Tuning a nanobody against a bacterial KTSC domain-containing protein

The starting design is a 124-residue nanobody (VHH), and its target is a KTSC domain-containing protein from bacteria. All structures and binding effects here are computed rather than measured, so they may be mistaken.

Target sequence: MEFPRSSVIKSADYDPEARTLDVTFRTDRRYTYFGVPDHVFDALVTASSAGEYFNTHIRDHYESERH

Starting design: QLQLVESGGGLVQAGGSLRLSCTASGRTYAMGWFRQGPGKEREFVASIIILLGKTYYADSVKGRFTISRDNAKNTLYLQMNSLKSEDTAVYYCAKLKLSFTESYSYSLEGANVWGKGTRVTVSS

Predicted starting complex, target first:
């Protein structure tokens, strides 16, 4: 399955106390992902491909809300 | 909720050194230093992506300033050497947002939490 280019992360803002990950995609769509543990965000930051990591481990694994 | 407190500012002679500190009340992933000189707009000085150890500097401070981090103390530092009168400013610590591109390059987008600033005056 191919990842569309529009799902590439433009920016991310993580609140470790609330465990919320606020993601802005290259398309300027914004989503908040809930219940994201610290170690998951750590892995996103250190990944060789942040977009690949996000699509594999975050996108469909946590409750989310579009802004 | 996240709070940033700068310290270490003061009066220093040109050619001297000063170390600024910024203590964060919670965990941060990207941080930077900015400054605002008299009659000027706030400008970027230095930044760090903490988990990667990647640092970035404005051309005007390269080779003279070093950004670093003590993760155990949640404290960001700016070591300022070979100070010049044009370094006189209020220095602000900031939490930064990360930016990703389709080439998976990282960049830092503007600050979303600011400290109150610490004043540095370099006398000639």
């Amino acid at each position: 399955m191919e990842f569309p280019r529009s799902s590439v992360i433009k920016s991310a803002d993580y609140d470790p106390e609330a465990r919320t990950l606020d993601v802005t995609f290259r398309t300027d769509r914004r989503y908040t992902y809930f219940g994201v543990p610290d170690h998951v965000f750590d892995a996103l930051v250190t990944a060789s491909s942040a977009g690949e990591y996000f699509n594999t481990h975050i996108r469909d694994h946590y409750e989310s809300e579009r802004h | 909720q996240l709070q940033l407190v700068e310290s270490g500012g003061g009066l220093v002679q040109a050619g001297g050194s000063l170390r600024l500190s910024c203590t964060a009340s919670g965990r941060t992933y990207a941080m930077g230093w900015f400054r605002q000189g008299p009659g000027k707009e706030r400008e970027f000085v230095a930044s760090i992506i903490i988990l990667l150890g990647k640092t970035y500097y404005a051309d005007s401070v390269k080779g003279r300033f070093t950004i670093s981090r003590d993760n155990a103390k949640n404290t960001l530092y700016l070591q300022m050497n070979s100070l010049k009168s044009e370094d006189t400013a209020v220095y602000y610590c900031a939490k930064l947002k990360l930016s990703f591109t389709e080439s998976y390059s990282y960049s830092l987008e503007g600050a979303n939490v600011w400290g109150k600033g610490t004043r540095v005056t370099v006398s000639s």

Residues are numbered sequentially along each chain, without an antibody scheme. The binder's third variable loop lies along a target strand, where its Leu98 and Phe100 form backbone hydrogen bonds with target Ala12 and Lys10. Binder Lys95, Lys97 and Asn112 gather around target Asp13 on the same strand. Nearby, binder Arg27, Tyr29, Leu51 and Leu52 meet a target helix bearing Asp38, Phe41, Asp42, Val45 and Thr46.

Each trial mutates the best design so far, called the baseline, and is compared with it. Mutations carry forward only when the variant improves on that baseline.

Trial 1. Engineered into the starting design, the F100G mutation is predicted to loosen binding greatly. Phe100 rests against target Ile9, Ser11, Ala12 and Ala50, and with glycine there the binder has no reliable pose. Glycine can still form backbone hydrogen bonds, so the likely costs are the missing ring and a floppier loop.

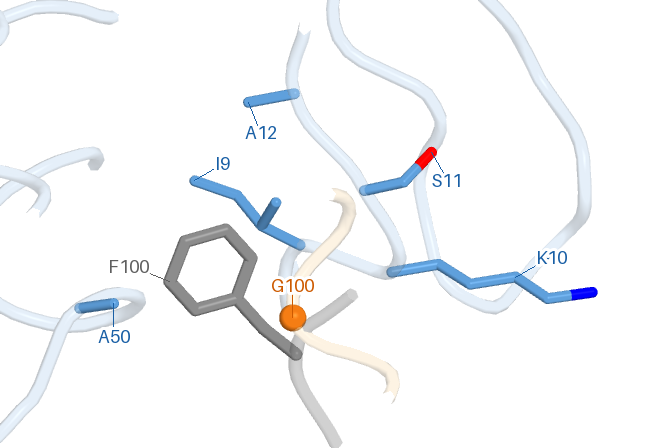
F100G laid onto the baseline pose near target Ile9, Ala12 and Ala50, with the old side chain in gray, the new residue in orange and target residues in blue. Throughout, dashed lines are the polar contacts of just the one model drawn; the description keeps to bonds found in a majority of the models.

Trial 2. Carrying L51Y + Y106W + E109Y, the binder is expected to attach less firmly. In the baseline, Leu51 touches target Asp42 and Val45, Tyr106 hydrogen-bonds to the target backbone at Val45 and Ala47, and Glu109 grazes target Ser11. The variant cannot be placed with confidence. Added bulk or the loss of Tyr106's hydroxyl could be responsible.

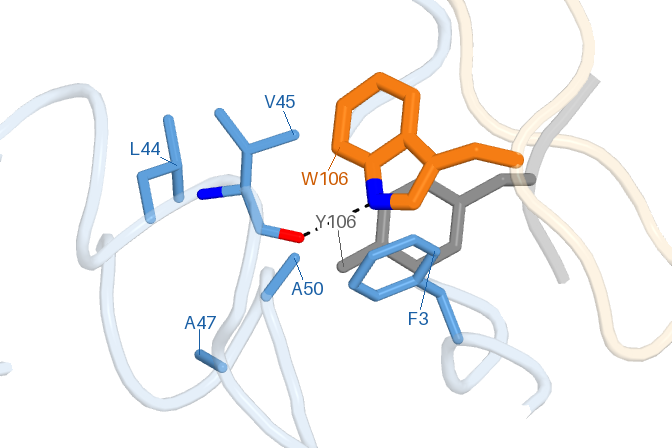
Y106W beside target Leu44, Val45 and Ala47.

Trial 3. In the Y29D variant, predicted recognition of the target is far poorer than in the baseline. Tyr29 nestles against target Tyr14 and Phe41 and hydrogen-bonds to target Asp42. The variant's pose is uncertain, but aspartate probably gives up the aromatic packing while bringing a negative charge toward an acidic helix.

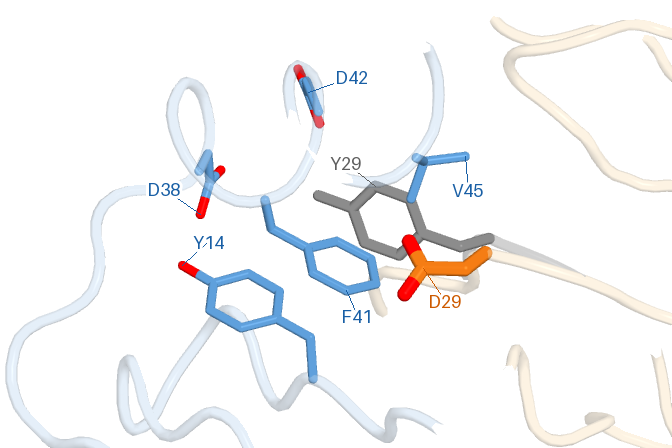
Y29D overlaid on the baseline pose, with target Tyr14, Phe41 and Asp42.

Trial 4. Under S99G, the binder's computed affinity drops steeply. The Ser99 side chain hydrogen-bonds to the backbone of target Lys10, and no dependable complex emerges with glycine. Besides removing that hydroxyl, glycine may slacken the loop just between the two residues that pair with the target strand.

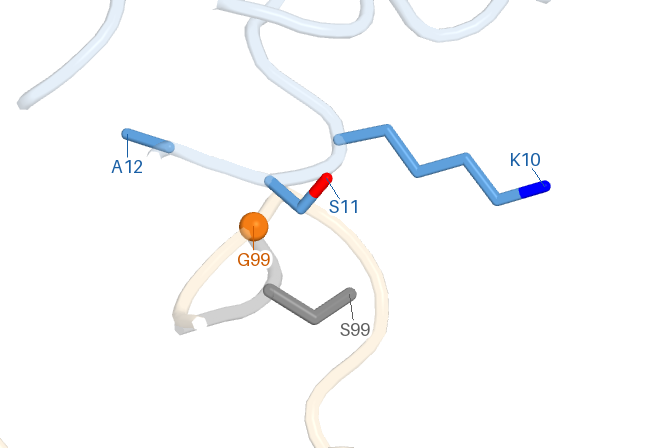
S99G set on the baseline pose alongside target Lys10, Ser11 and Ala12.

Trial 5. Within the binder, the K95N + S99Y + Y104Q change decreases predicted affinity. Beforehand, Lys95 forms a salt bridge with target Asp13, Ser99 bonds to the backbone of target Lys10, and Tyr104 leans on target Ser49. The new arrangement is unresolved. Neutral asparagine cannot keep a salt bridge, though any of these mutations may contribute.

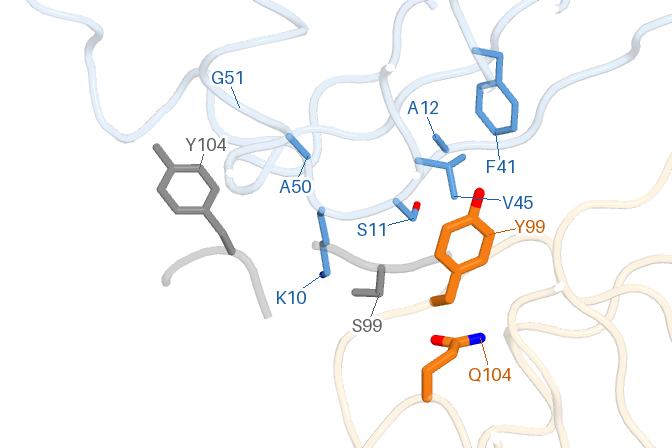
S99Y + Y104Q laid onto the baseline pose near target Lys10, Ser11 and Ala50.

Trial 6. Built into the baseline, the L98V mutation is predicted to tighten binding greatly. Valine keeps the backbone bond to target Ala12 and the contact with target Val45, and also reaches target Phe41. Elsewhere, Tyr29 gains target Pro16 and Phe100 gains target Val45, while hydrogen bonds from Tyr29 to target Asp42 and from Tyr106 to target Val45 disappear. Valine branches close to the backbone and favors extended conformations, which plausibly suits strand pairing. This variant becomes the baseline.

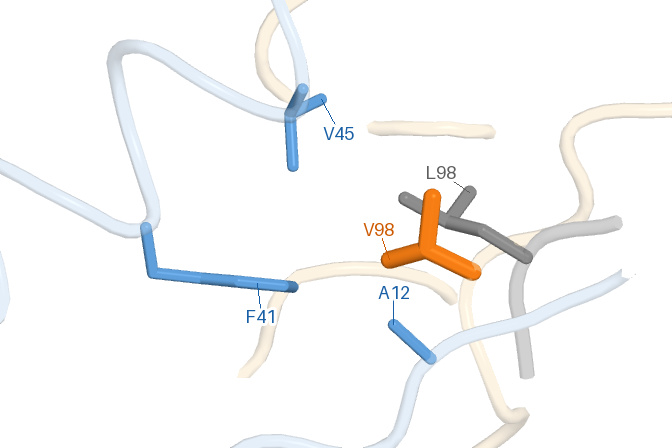
L98V with target Ala12, Phe41 and Val45.

Trial 7. With R27K, the binder is expected to attach about as firmly as before. Arg27 forms salt bridges with target Asp38 and Asp42, whereas lysine only brushes those residues and target Pro16. The bridges may add little, or a nearby positive charge may be enough. The baseline keeps Arg27.

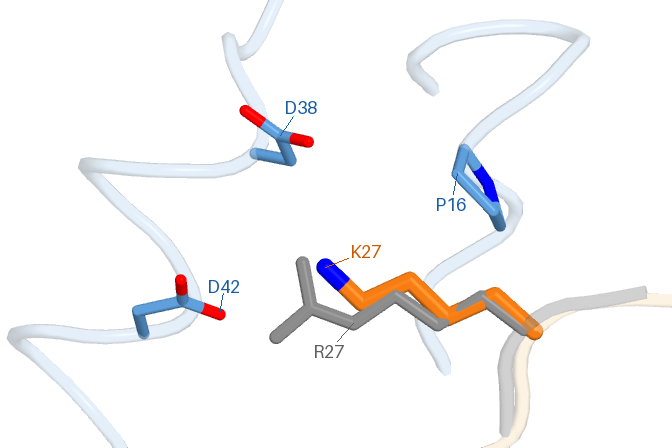
R27K near target Pro16, Asp38 and Asp42.

Trial 8. In the F100R variant, modelled recognition is much poorer than in the baseline. Phe100 now sits among target Ile9, Lys10, Ser11, Ala12, Leu44, Val45 and Ala50. Arginine loses that packing and the backbone bond to target Lys10, and instead hydrogen-bonds to the target backbone at Val45 and Ala47. Although binder Ser99 picks up target Lys10 and Ser11, the new contacts apparently cannot replace a ring in this largely nonpolar pocket.

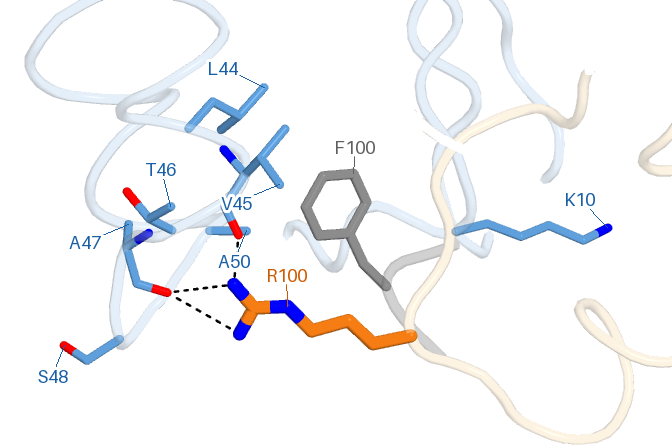
F100R among target Lys10, Val45, Ala47 and Ala50.

Trial 9. Under F100Y, predicted affinity moves sharply downward. Tyrosine retains the backbone bond to target Lys10 and still touches target Ile9, Lys10 and Ala50. It adds a hydrogen bond to the backbone of target Leu44, but no longer packs against that residue or target Ser11, Ala12 and Val45. A single extra hydroxyl seems enough to unseat the ring.

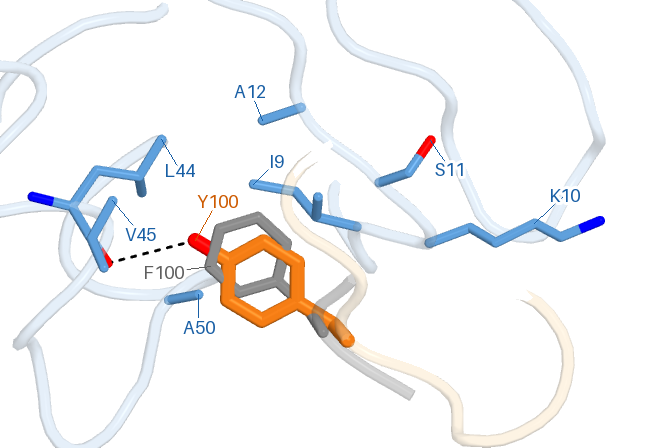
F100Y among target Ile9, Lys10, Leu44 and Ala50.

Trial 10. The R27K + V98W + F100D change greatly decreases the binder's computed affinity. Lys27 keeps only the bridge to target Asp42. Trp98 holds its backbone bond but leaves target Phe41, spreading onto target Ile9, Ser11, Ala12 and Ala50, where the Phe100 ring used to sit. Asp100 touches target Ile9 and pairs with target Arg26 but loses its backbone bond, and Tyr29 slips off target Pro16. Since R27K alone is roughly neutral, the loop mutations are the likelier cause.

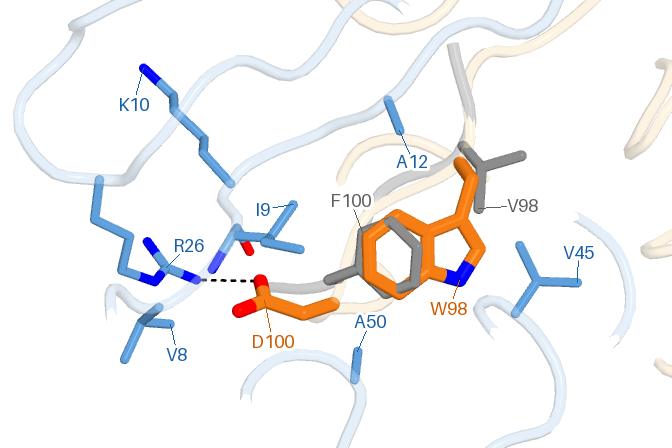
V98W + F100D with target Ile9, Ala12, Arg26 and Ala50.

Trial 11. Introduced into the baseline, L96Q + Y104D + Y106K is predicted to tighten binding. Positions 96 and 106 make no lasting target contact in either the baseline or the variant. Tyr104 touches target Lys10 and Ser11, Asp104 touches only the lysine, and Phe100 loses packing against target Lys10, Leu44 and Val45. These contacts do not explain the gain, although an acid near a lysine may help. All three mutations join the baseline.

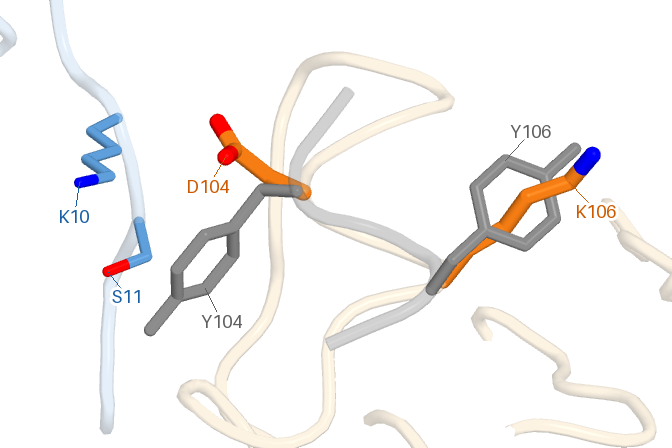
Y104D + Y106K with target Lys10 and Ser11.

Trial 12. Carrying R27H + Y29W + K95H, the binder is expected to attach far less firmly. In the baseline, Arg27 pairs with target Asp38 and Asp42, Lys95 pairs with target Asp13, and Tyr29 lies against target Tyr14, Pro16 and Phe41. The variant finds no convincing pose. Histidine is mostly uncharged at neutral pH, so lost salt bridges are a plausible cause, but no mutation is isolated here.

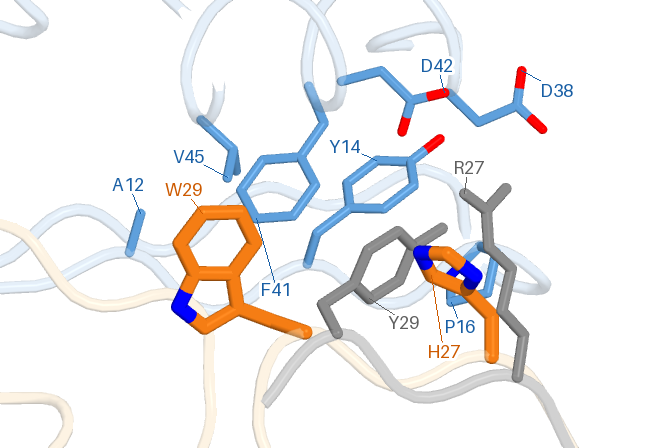
R27H + Y29W overlaid on the baseline pose near target Tyr14, Asp38, Phe41 and Asp42.

Trial 13. In the L52F + S99R + D104L variant, predicted recognition falls far below the baseline's. Leu52 contacts target Thr46, Ser99 skims target Lys10 and Ser11, and Asp104 rests on that same lysine. Where their replacements sit is unclear. Adding arginine while removing aspartate may repel target Lys10, and the larger side chains may also crowd the interface.

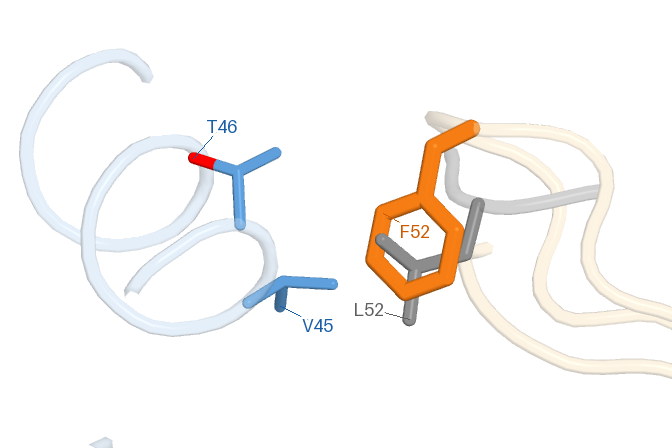
L52F beside target Val45 and Thr46.

Trial 14. Under K97R + V98E + K106E, modelled affinity falls a long way. Lys97 lies against target Ser11 and Asp13, Val98 against target Phe41 and Val45, and Lys106 has no regular partner. There is no trustworthy pose to inspect, but Glu98 is a reasonable suspect, because burying a charge against nonpolar side chains is costly.

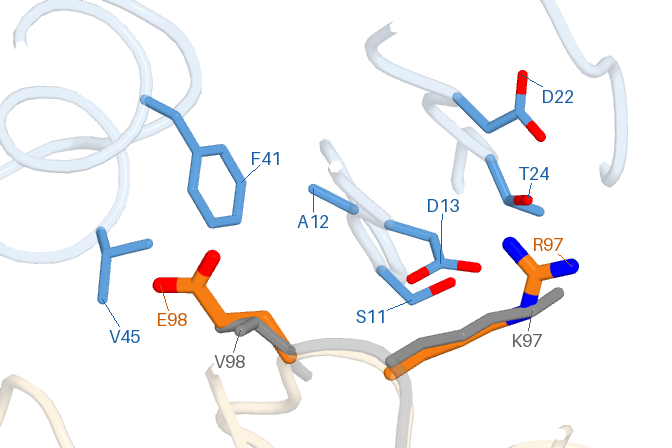
K97R + V98E set on the baseline pose with target Ser11, Asp13, Phe41 and Val45.

Trial 15. Within the binder, the Y29W + K54L + T101S change increases predicted affinity. Trp29 keeps tyrosine's contacts with target Tyr14, Pro16 and Phe41 and adds a hydrogen bond to target Asp42. Positions 54 and 101, previously without stable partners, now engage the target's N-terminal loop: Leu54 lies against its Arg5, while Ser101 bonds to its Glu2 and touches its Pro4. Binder Ser99 and Phe100 also gain backbone bonds to target Arg5, though Leu51 loses target Val45. The broader interface may explain the gain, which belongs to the set as a whole. This becomes the baseline.

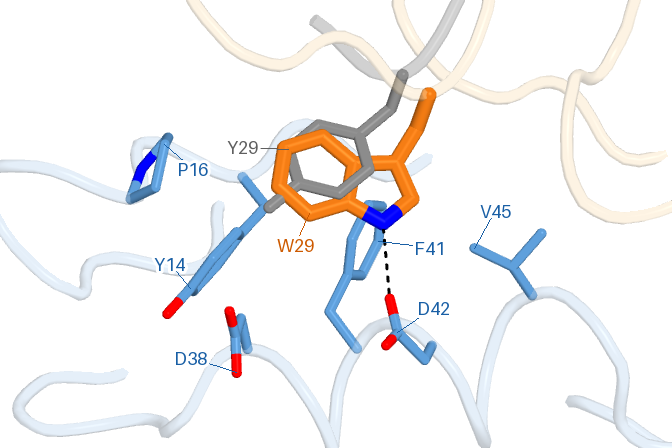
Y29W with target Tyr14, Pro16, Phe41 and Asp42.

Trial 16. Engineered into the baseline, I49V + L51F + F100T is predicted to loosen binding severely. Ile49 lightly touches target Arg5 and Val45, and Leu51 meets target Asp42 and Thr46. Phe100 is surrounded by target Arg5, Ser6, Ile9, Ser11 and Ala50. The variant has no settled placement. Threonine is probably too small and polar to stand in for the ring, though the other mutations may add to the loss.

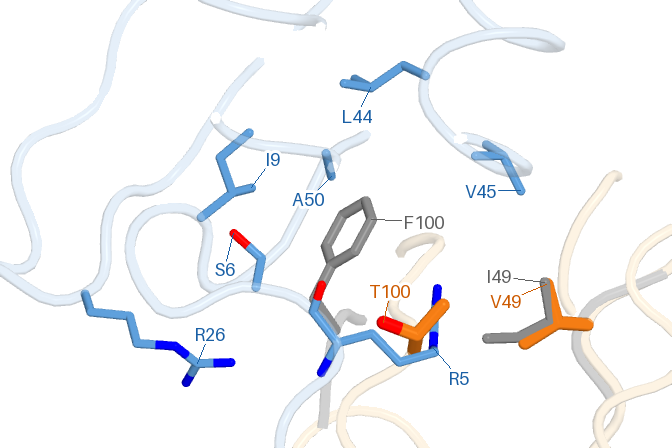
I49V + F100T laid onto the baseline pose near target Arg5, Ile9, Val45 and Ala50.

Trial 17. Bearing K97R + S99G + S103G, the binder is expected to hold the target much less firmly. Lys97 contacts target Ser11 and Asp13, the Ser99 backbone bonds to target Arg5, and Ser103 bonds to target Glu2. The variant's contacts cannot be read reliably. Two new glycines may make the loop too mobile, in keeping with the effect of S99G alone.

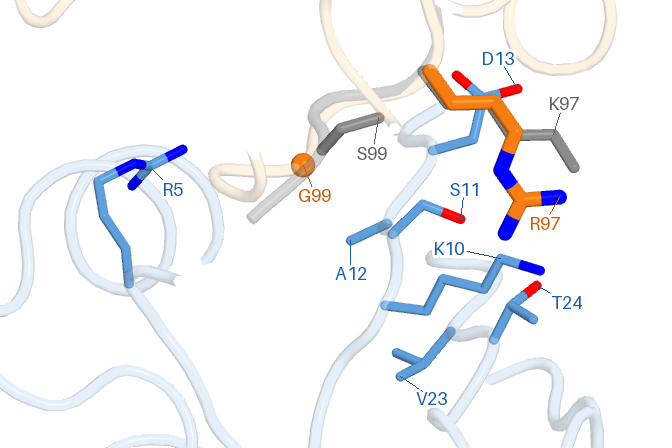
K97R + S99G overlaid on the baseline pose with target Arg5, Ser11 and Asp13.

Trial 18. In the S103D variant, computed recognition is about equal to the baseline's. Ser103 hydrogen-bonds to target Glu2 through both backbone and side chain, whereas aspartate makes no persistent target contact. Those bonds, near the end of the target chain, seem to contribute little. Ser103 stays.

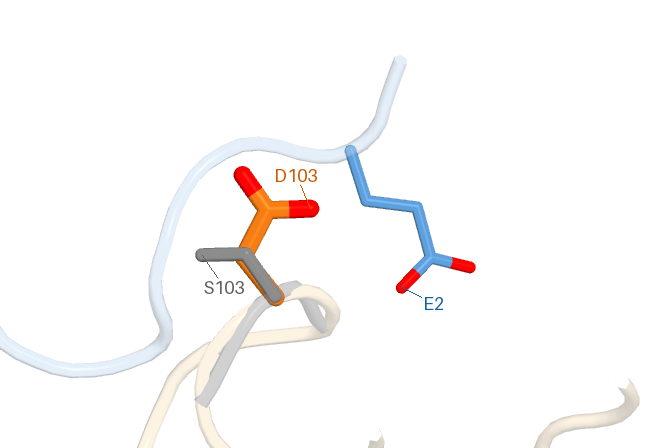
S103D with target Glu2.

The best design overall comes from trial 15 and carries Y29W + K54L + L96Q + L98V + T101S + Y104D + Y106K. It is predicted to bind far better than the starting design, and its interface is modelled with confidence.

Final design: QLQLVESGGGLVQAGGSLRLSCTASGRTWAMGWFRQGPGKEREFVASIIILLGLTYYADSVKGRFTISRDNAKNTLYLQMNSLKSEDTAVYYCAKQKVSFSESDSKSLEGANVWGKGTRVTVSS

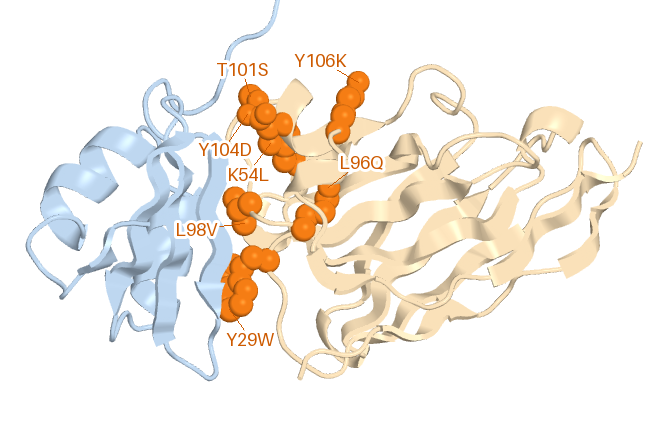
The whole final complex, with the target in pale blue, the binder in pale orange and side chains that differ from the start as orange spheres.

So what does this target want from a binder? Above all, the predictions favor a loop that pairs backbone to backbone with target Lys10 and Ala12. Within that loop, they favor a compact valine at 98 against target Phe41 and Val45, serine at 99, and phenylalanine at 100 against target Ile9 and Ala50. Binder position 29 does well with an aromatic ring against target Tyr14, Pro16 and Phe41.

Around that core, the favored design matches charges, with Lys95 facing target Asp13, Arg27 facing target Asp38 and Asp42, and Asp104 facing target Arg26. Its leucines at 51, 52 and 54 cover the helix surface and target Arg5, and Ser101 reaches the target's N-terminal loop. Most of these outer positions change only in combinations, so their separate worth is uncertain, while lysine at 27 and aspartate at 103 are each tolerated.

The predictions argue against glycine at 99, aspartate at 29, and every tested replacement for Phe100, even tyrosine. More tentatively, they also disfavor a bulky or charged residue at 98, an aromatic ring at 51, and losing the positive charge at 95.